# Editing a minibinder against a DinB family protein

The surface this binder covers is a stretch of helix rich in tryptophan and histidine, bordered by loops carrying prolines and acidic side chains. It belongs to a DinB family protein from Actinocatenispora comari, and the 68-residue minibinder lays two helices across it. Every structure and binding effect here is a computational prediction, not a measurement.

Target sequence: MIDTPYAASERDMLLAYLRRQRELVCWKVTGLDDEAARKTSTASGLTIHWLVWHLGGAEYWWLSCRLGGQSPEDGDPGLDPDTATLAELVNDYRNECRRSDEIIAAHQLDDVAADGPPQTLRWMLQHLIEETSRHLGHLDLLCEQADGRTGEAPE

Starting binder: QLLSGEEAIKASREFKEKLRELKEEYERKVREVLENEGGDPELLKEVLEQYKEDVKAAMTEYYDNNDF

Co-folded model of the target and the binder:
């Protein structure tokens, strides 16, 4: 598990926090029974499968496409959260995060998106930290409902 | 703007359906160029570029404009 440093460059700090959130997502959901996960939702219909799928899409869109210039149709279409297994969605999420890390390594914090509004890599990292952490809180509650698992991080 | 969980699920299903529709339309237009225009490479390029722009627009609508 990644420990975040108390002091580092802005770049290293942002990367450490994003990587921590990603690892916690994968840790939280790995090994969860697929049927138990599917039976669990919020009253509004949010599911564990949807959240993992959505986070993978957010990594792909912001980093591979918006910053890296990947044509969206080439990163095609990913798995369907309504039919894919949780294990498949987790594997896809890990793959998208690996691609994101390659894009991040090729850029500076002040580099702007390849097109569209000029969000910077700095902005994208902060946005992804926020979004991933928010959805990790949703996953905490849903996974507890699904099989009773709790805890903040592996030790 | 934040979406409710129900609105987010609906938006994601509409997004997936839109992507499927765009791919089907792209494939149809490619077949038309191959069958009716002799596979003209400039027409194939135009069809591909329009498809890329349409997919980008759908992705923008879903990820930039739907905060969950």
């Amino acid at each position: 598990m990644i420990d975040t440093p108390y002091a580092a460059s802005e770049r290293d700090m942002l990367l450490a926090y994003l990587r921590r959130q990603r690892e916690l997502v994968c840790w939280k959901v790995t090994g969860l029974d697929d049927e138990a996960a599917r039976k669990t939702s919020t009253a509004s219909g949010l599911t564990i499968h949807w959240l993992v799928w959505h986070l993978g899409g957010a990594e792909y869109w912001w980093l591979s496409c918006r910053l890296g210039g990947q044509s969206p149709e080439d990163g095609d279409p990913g798995l369907d959260p309504d039919t894919a297994t949780l294990a498949e969605l987790v594997n896809d999420y890990r793959n998208e995060c690996r691609r994101s890390d390659e894009i991040i390594a090729a850029h500076q914090l002040d580099d702007v998106a390849a097109d569209g509004p000029p969000q910077t890599l700095r902005w994208m990292l902060q946005h992804l930290i926020e979004e991933t952490s928010r959805h990790l809180g949703h996953l905490d509650l849903l996974c507890e409902q699904a099989d009773g698992r709790t805890g903040e991080a592996p030790e | 703007q934040l979406l409710s969980g129900e609105e987010a699920i609906k938006a994601s299903r509409e997004f997936k359906e839109k992507l499927r529709e765009l791919k089907e339309e792209y494939e149809r237009k490619v077949r038309e160029v191959l069958e009716n225009e002799g596979g003209d490479p400039e027409l194939l390029k135009e069809v591909l570029e329009q498809y890329k722009e349409d997919v980008k627009a759908a992705m923008t609508e879903y990820y930039d404009n739907n905060d969950f």

At the outset, the binder's first helix lies against the target's W50 and W53. Its second runs past target H54 and W61 and the loop around P72. Each design edits the best binder so far, called the parent, and is compared with it.

## Design 1: D64E

Problem: Does D64E weaken or strengthen binding to the target?

Solution: It strengthens predicted binding and becomes the parent. Like the aspartate, E64 on the second helix hydrogen-bonds to target W61, rests against W61 and W62, and forms a salt bridge with R66. The extra methylene may let the helix settle better, since binder K56 now reaches target W61 and binder Y63 reaches target H54.

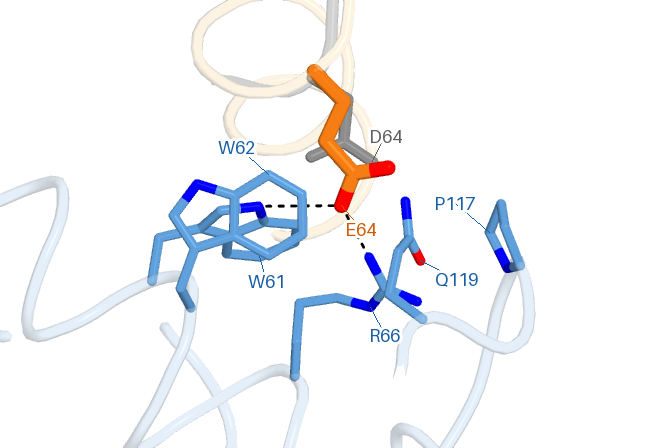
D64E beside target W61, W62 and R66, with the old side chain gray, the new one orange and target residues blue. Only one of the repeated predictions is pictured each time, with dashes for its possible hydrogen bonds; a bond that most other predictions lack is treated as absent in the text.

## Design 2: K16R

Problem: What's the binding verdict on K16R?

Solution: No real change is predicted, so the parent stays. On the first helix, arginine keeps lysine's contact with target W53 and its salt bridge to D82, adds P81, and loses the bridge to D80. Elsewhere, binder Y62 leaves target H54 while binder F68 gains contacts. These trades may cancel.

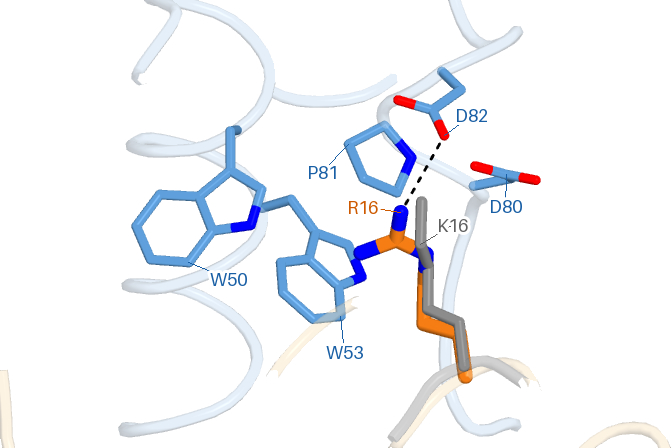
K16R with target W53, D80, P81 and D82.

## Design 3: K56Y+E64M

Problem: Is K56Y+E64M a neutral change as far as binding goes?

Solution: No, it is predicted to be detrimental and is dropped. Both new side chains touch target W61, but Y56 loses the salt bridge to target D115. M64 gains target P117 while giving up W62, the bridge to R66 and the hydrogen bond to W61. Losing charge pairs is a plausible cost, though neither edit is isolated.

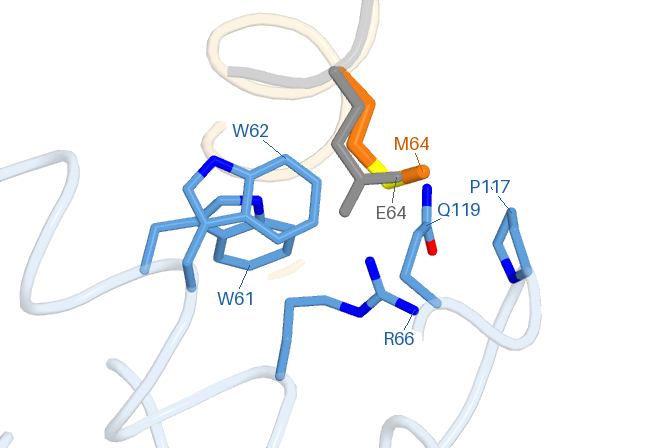
E64M with target W61, W62, R66 and P117.

## Design 4: Y63H+F68I

Problem: How would you summarise the binding consequence of Y63H+F68I?

Solution: Predicted binding is reduced, and the parent stays. Binder Y63 spreads over target H54, G57, A58 and W61, whereas the smaller histidine reaches only G57 and W61. At the binder's tail, I68 keeps target W50 and adds L46 and H135, but loses H54 and a backbone hydrogen bond to R134. Either large ring may be missed.

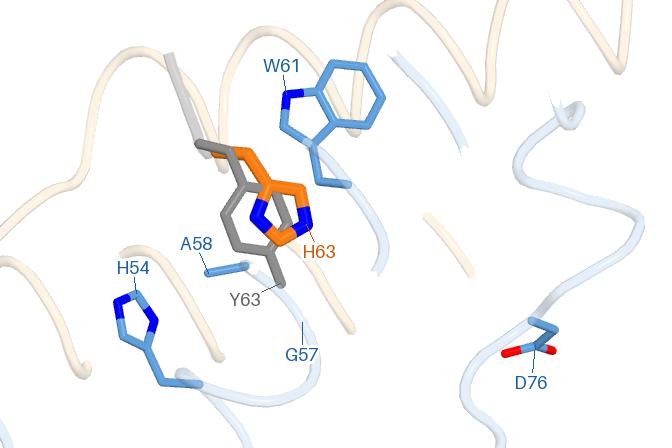
Y63H with target H54, G57, A58 and W61.

## Design 5: L2I+G5S+S12N+F15L

Problem: In what direction, if any, would L2I+G5S+S12N+F15L move binding?

Solution: Sharply downward in the prediction, with no reliable placement of the binder, so the edits are discarded. In the parent, L2 and G5 only graze target R134 and S44. Binder S12 hydrogen-bonds to target W50, and both S12 and F15 lie against target W53. Disturbing the fit over these tryptophans could explain the loss, but no single edit can be blamed.

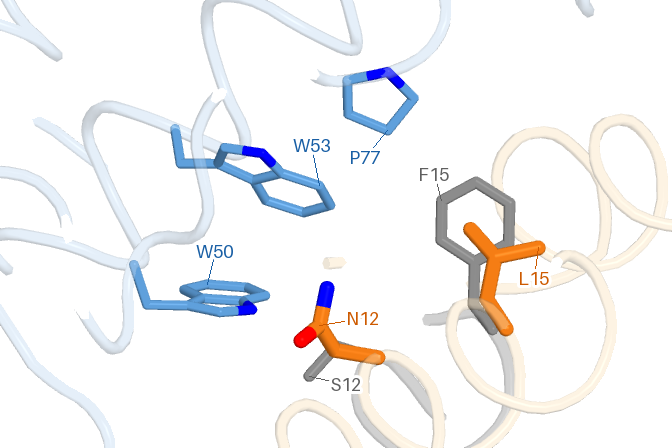
S12N and F15L with target W50, W53 and P77.

## Design 6: L2S+E6W+K56G+M59E

Problem: Could L2S+E6W+K56G+M59E weaken the interaction with the target?

Solution: Yes, weaker binding is predicted, and the parent stays. The binder adopts a different pose, with S2 brushing target W50. Binder E6 used to skim target S44, but W6 lies against target W53, Y60, P77 and their neighbours. Meanwhile, positions 56 and 59 disengage, giving up the salt bridge to target D115 and methionine's nonpolar fit among target Y60, W61 and P72. One well-connected new residue need not make a better interface.

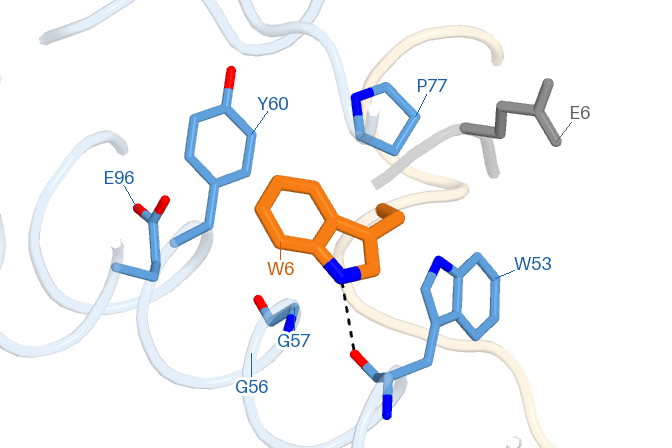
E6W with target W53, Y60, P77 and E96, the old binder laid onto the new pose.

## Design 7: L48R

Problem: Does L48R strengthen binding or weaken it?

Solution: Neither; predicted binding holds steady, and the edit is not kept. L48 on the second helix has no lasting target contact, while arginine forms a salt bridge with target E73. A charge pair at the rim, probably competing with water, may be worth little.

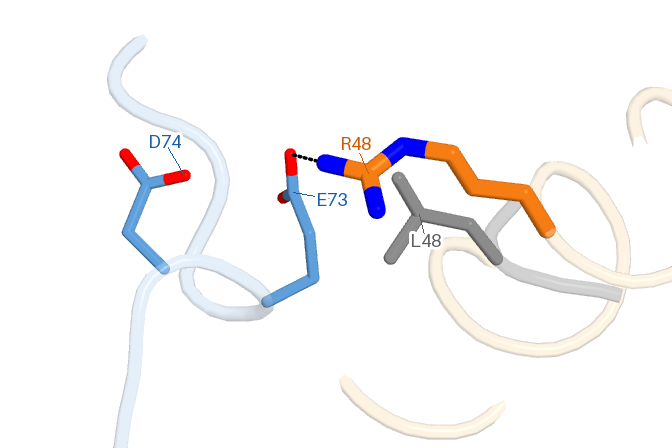
L48R with target E73 and D74.

## Design 8: Y63S+E64Y

Problem: What's the verdict on binding for Y63S+E64Y?

Solution: Unfavorable: predicted binding is weaker, so the parent stays. Serine keeps only target W61 from the patch that Y63 covered. Y64 makes no stable contact, forfeiting glutamate's links to target W61, W62 and R66, and binder Y62 comes off target H54. Moving the tyrosine one position along apparently replaces neither original side chain.

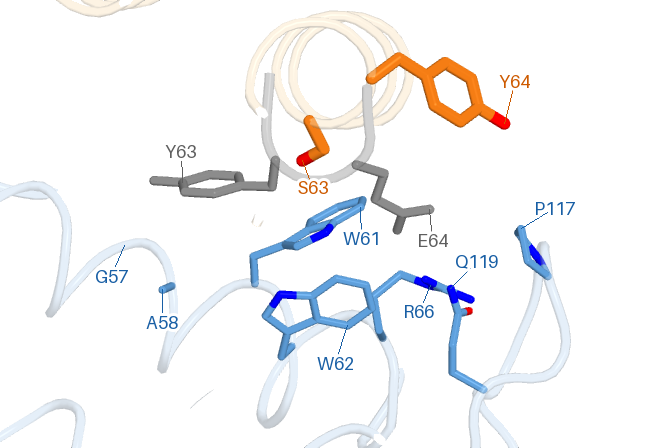
Y63S and E64Y with target G57, A58, W61, W62 and R66.

## Design 9: Y63E

Problem: Is Y63E neutral for binding?

Solution: No, it is predicted to be severely detrimental, leaves no trustworthy pose and is dropped. This single edit isolates position 63. The small target residues G57 and A58 leave room for a ring between H54 and W61. Glutamate probably fails to fill that space and brings a charge that is costly to bury.

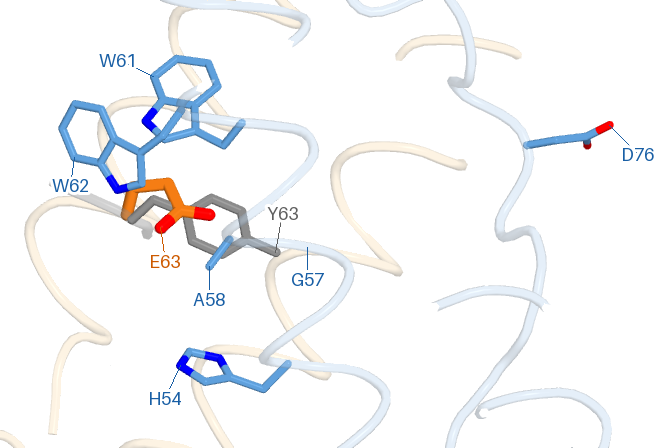
Y63E with target H54, G57, A58 and W61.

## Design 10: K52N

Problem: What, in short, does K52N do to binding?

Solution: It reduces predicted binding, and the parent stays. Lysine on the second helix lies along target S71 and E73, whereas asparagine only brushes S71, P72 and E73. The shorter side chain may lack the reach to rest on this loop.

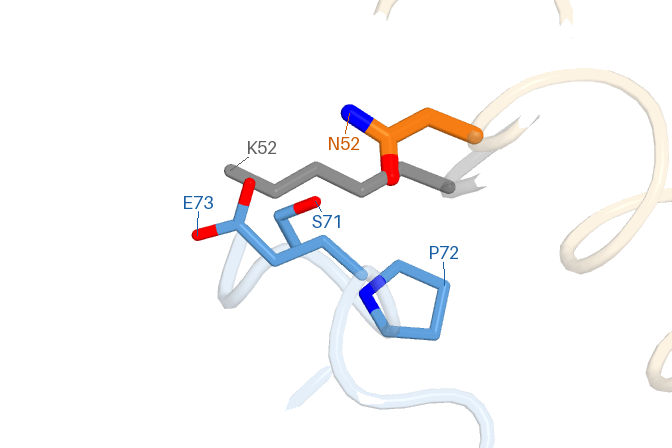
K52N with target S71, P72 and E73.

## Design 11: S12G+K16R+Y51W+Y62F

Problem: Which way, if any, would S12G+K16R+Y51W+Y62F move binding?

Solution: Upward, by prediction, and this becomes the parent. G12 gives up serine's hydrogen bond to target W50 and only grazes W50 and W53. R16 keeps target W53 and the D80 salt bridge, loses D82, and now hydrogen-bonds to the backbone of target P77, G78 and L79. Binder position 51 shifts from target E73 to D74, and F62 stays on target W53 and H54 without tyrosine's hydrogen bond.

Arginine's guanidinium suits a loop's backbone carbonyls. Yet K16R alone made no difference, so any benefit probably depends on the accompanying edits, perhaps through room freed at position 12.

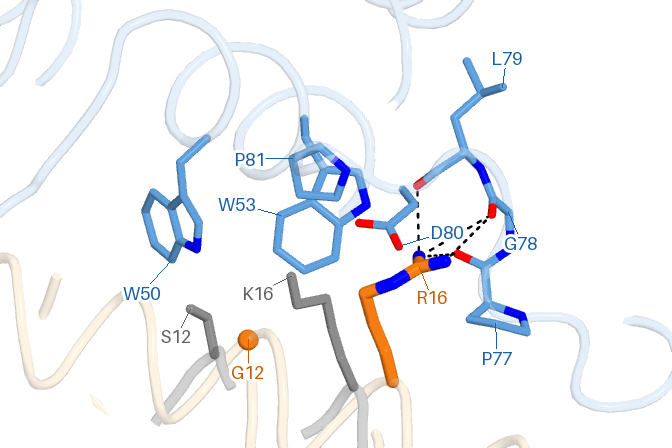
K16R and S12G with target W50, W53 and the loop from P77 to P81.

## Design 12: W51I

Problem: Could W51I weaken the interaction?

Solution: Unlikely; predicted binding stays similar, and the parent keeps W51. Tryptophan leans on target D74, while isoleucine has no persistent target contact. That edge contact seems dispensable.

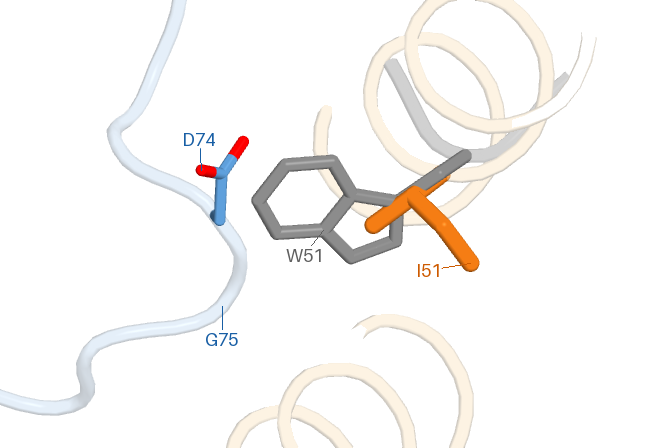
W51I with target D74 and G75.

## Design 13: K52Y

Problem: Does K52Y weaken or strengthen binding?

Solution: Neither, according to the prediction, so K52 remains. In this parent, lysine rests only on target S71, which tyrosine merely skims. Tyrosine's bulk may serve where asparagine's did not, or the position may matter less without its contact to target E73.

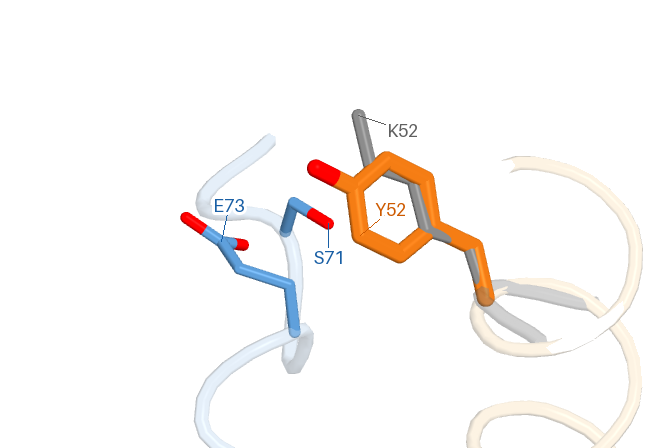
K52Y with target S71 and E73.

## Design 14: A8P+K52R+Y63K+F68L

Problem: What's the binding verdict on A8P+K52R+Y63K+F68L?

Solution: Strongly unfavorable: predicted binding is far weaker, no dependable pose emerges, and the edits are dropped. Proline may distort the first helix where A8 touches and hydrogen-bonds to target W50. R52 alters the side chain beside target S71, and L68 removes a ring from target W50 and H54. K63 again puts charge into the tyrosine's niche, a reasonable suspect after Y63E, though not isolated here.

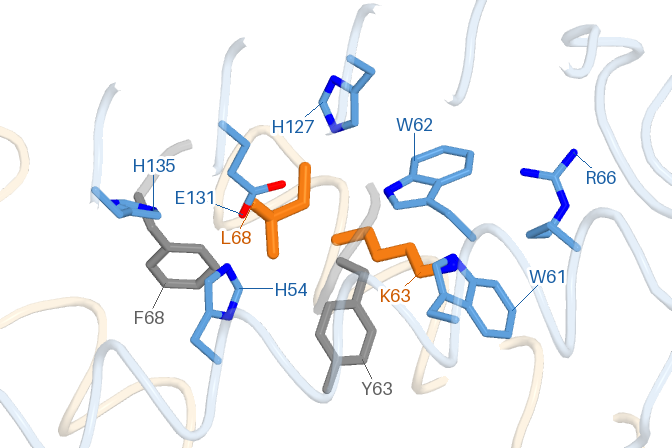
Y63K and F68L with target H54, W61, E131 and H135, the variant laid onto the earlier design's pose.

## Design 15: R16K+F62Y

Problem: Is R16K+F62Y a neutral change for binding?

Solution: No, predicted binding falls a long way, and the parent stays. K16 retains target W53, D80 and P81 but loses the backbone hydrogen bonds to P77, G78 and L79. Y62 regains its hydrogen bond to target H54, and binder D67 comes near the like-charged target E131. Both restored residues served in earlier parents, so R16, F62 or both seem important in the company of G12 and W51.

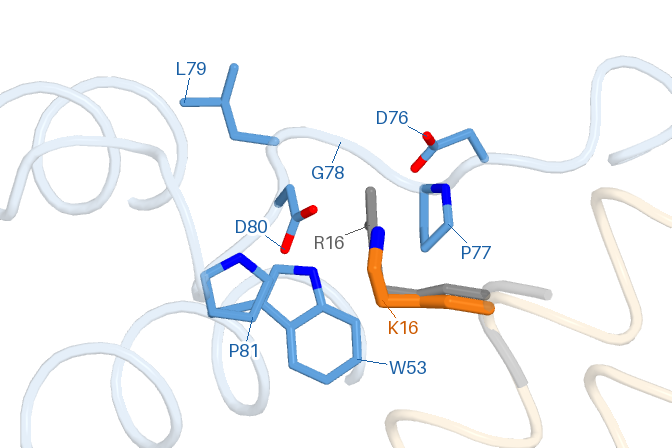
R16K with target W53 and the loop from D76 to P81.

## Design 16: S4N+V55I

Problem: How would you sum up the effect of S4N+V55I on binding?

Solution: Predicted binding is enhanced, and both edits are kept. Near the binder's N-terminus, N4 only grazes target S44, as serine did. I55 rests on target P72 like valine, with one more carbon to offer the proline ring. Binder L3 newly meets target L46 and H138. Either change in packing could help, and the edits are not separated.

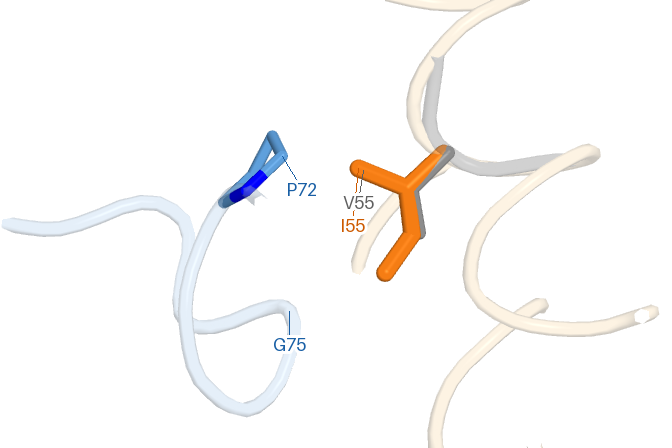
V55I with target P72 and G75.

## The resulting binder

Design 16 is the best overall, carrying S4N+S12G+K16R+Y51W+V55I+Y62F+D64E. Its modelled interface is confident, and its predicted binding is far better than the starting binder's.

Final binder: QLLNGEEAIKAGREFREKLRELKEEYERKVREVLENEGGDPELLKEVLEQWKEDIKAAMTEFYENNDF

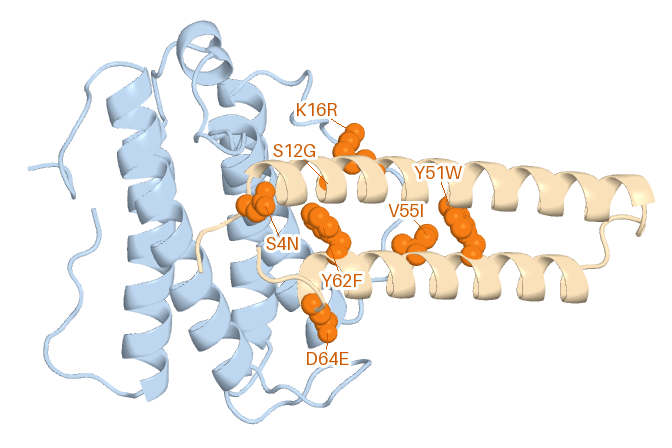
The final complex, with the target pale blue, the binder pale orange and side chains that differ from the start as orange spheres.

## What this target wants

The predictions favor an aromatic core. Binder Y63 has the clearest support, covering target G57 and A58 between H54 and W61. Around it, binder F15, F62 and F68 cover target W50, W53 and H54, while nonpolar I55 and M59 meet target P72, although these residues are not tested individually.

Beside that core, the predictions favor glutamate at binder position 64, facing target W61 and R66, and arginine at 16, gripping the target's P77 to D80 loop when accompanied by G12 and F62. The best design also keeps K56 paired with target D115. Rim positions 48 and 51 look more forgiving, and 52 accepts tyrosine in the later parent.

They argue against charged or smaller residues at 63, asparagine at 52, and combinations that strip the charges from 56 and 64 or disturb the first helix over the target's tryptophans. An added contact alone does not promise better predicted binding.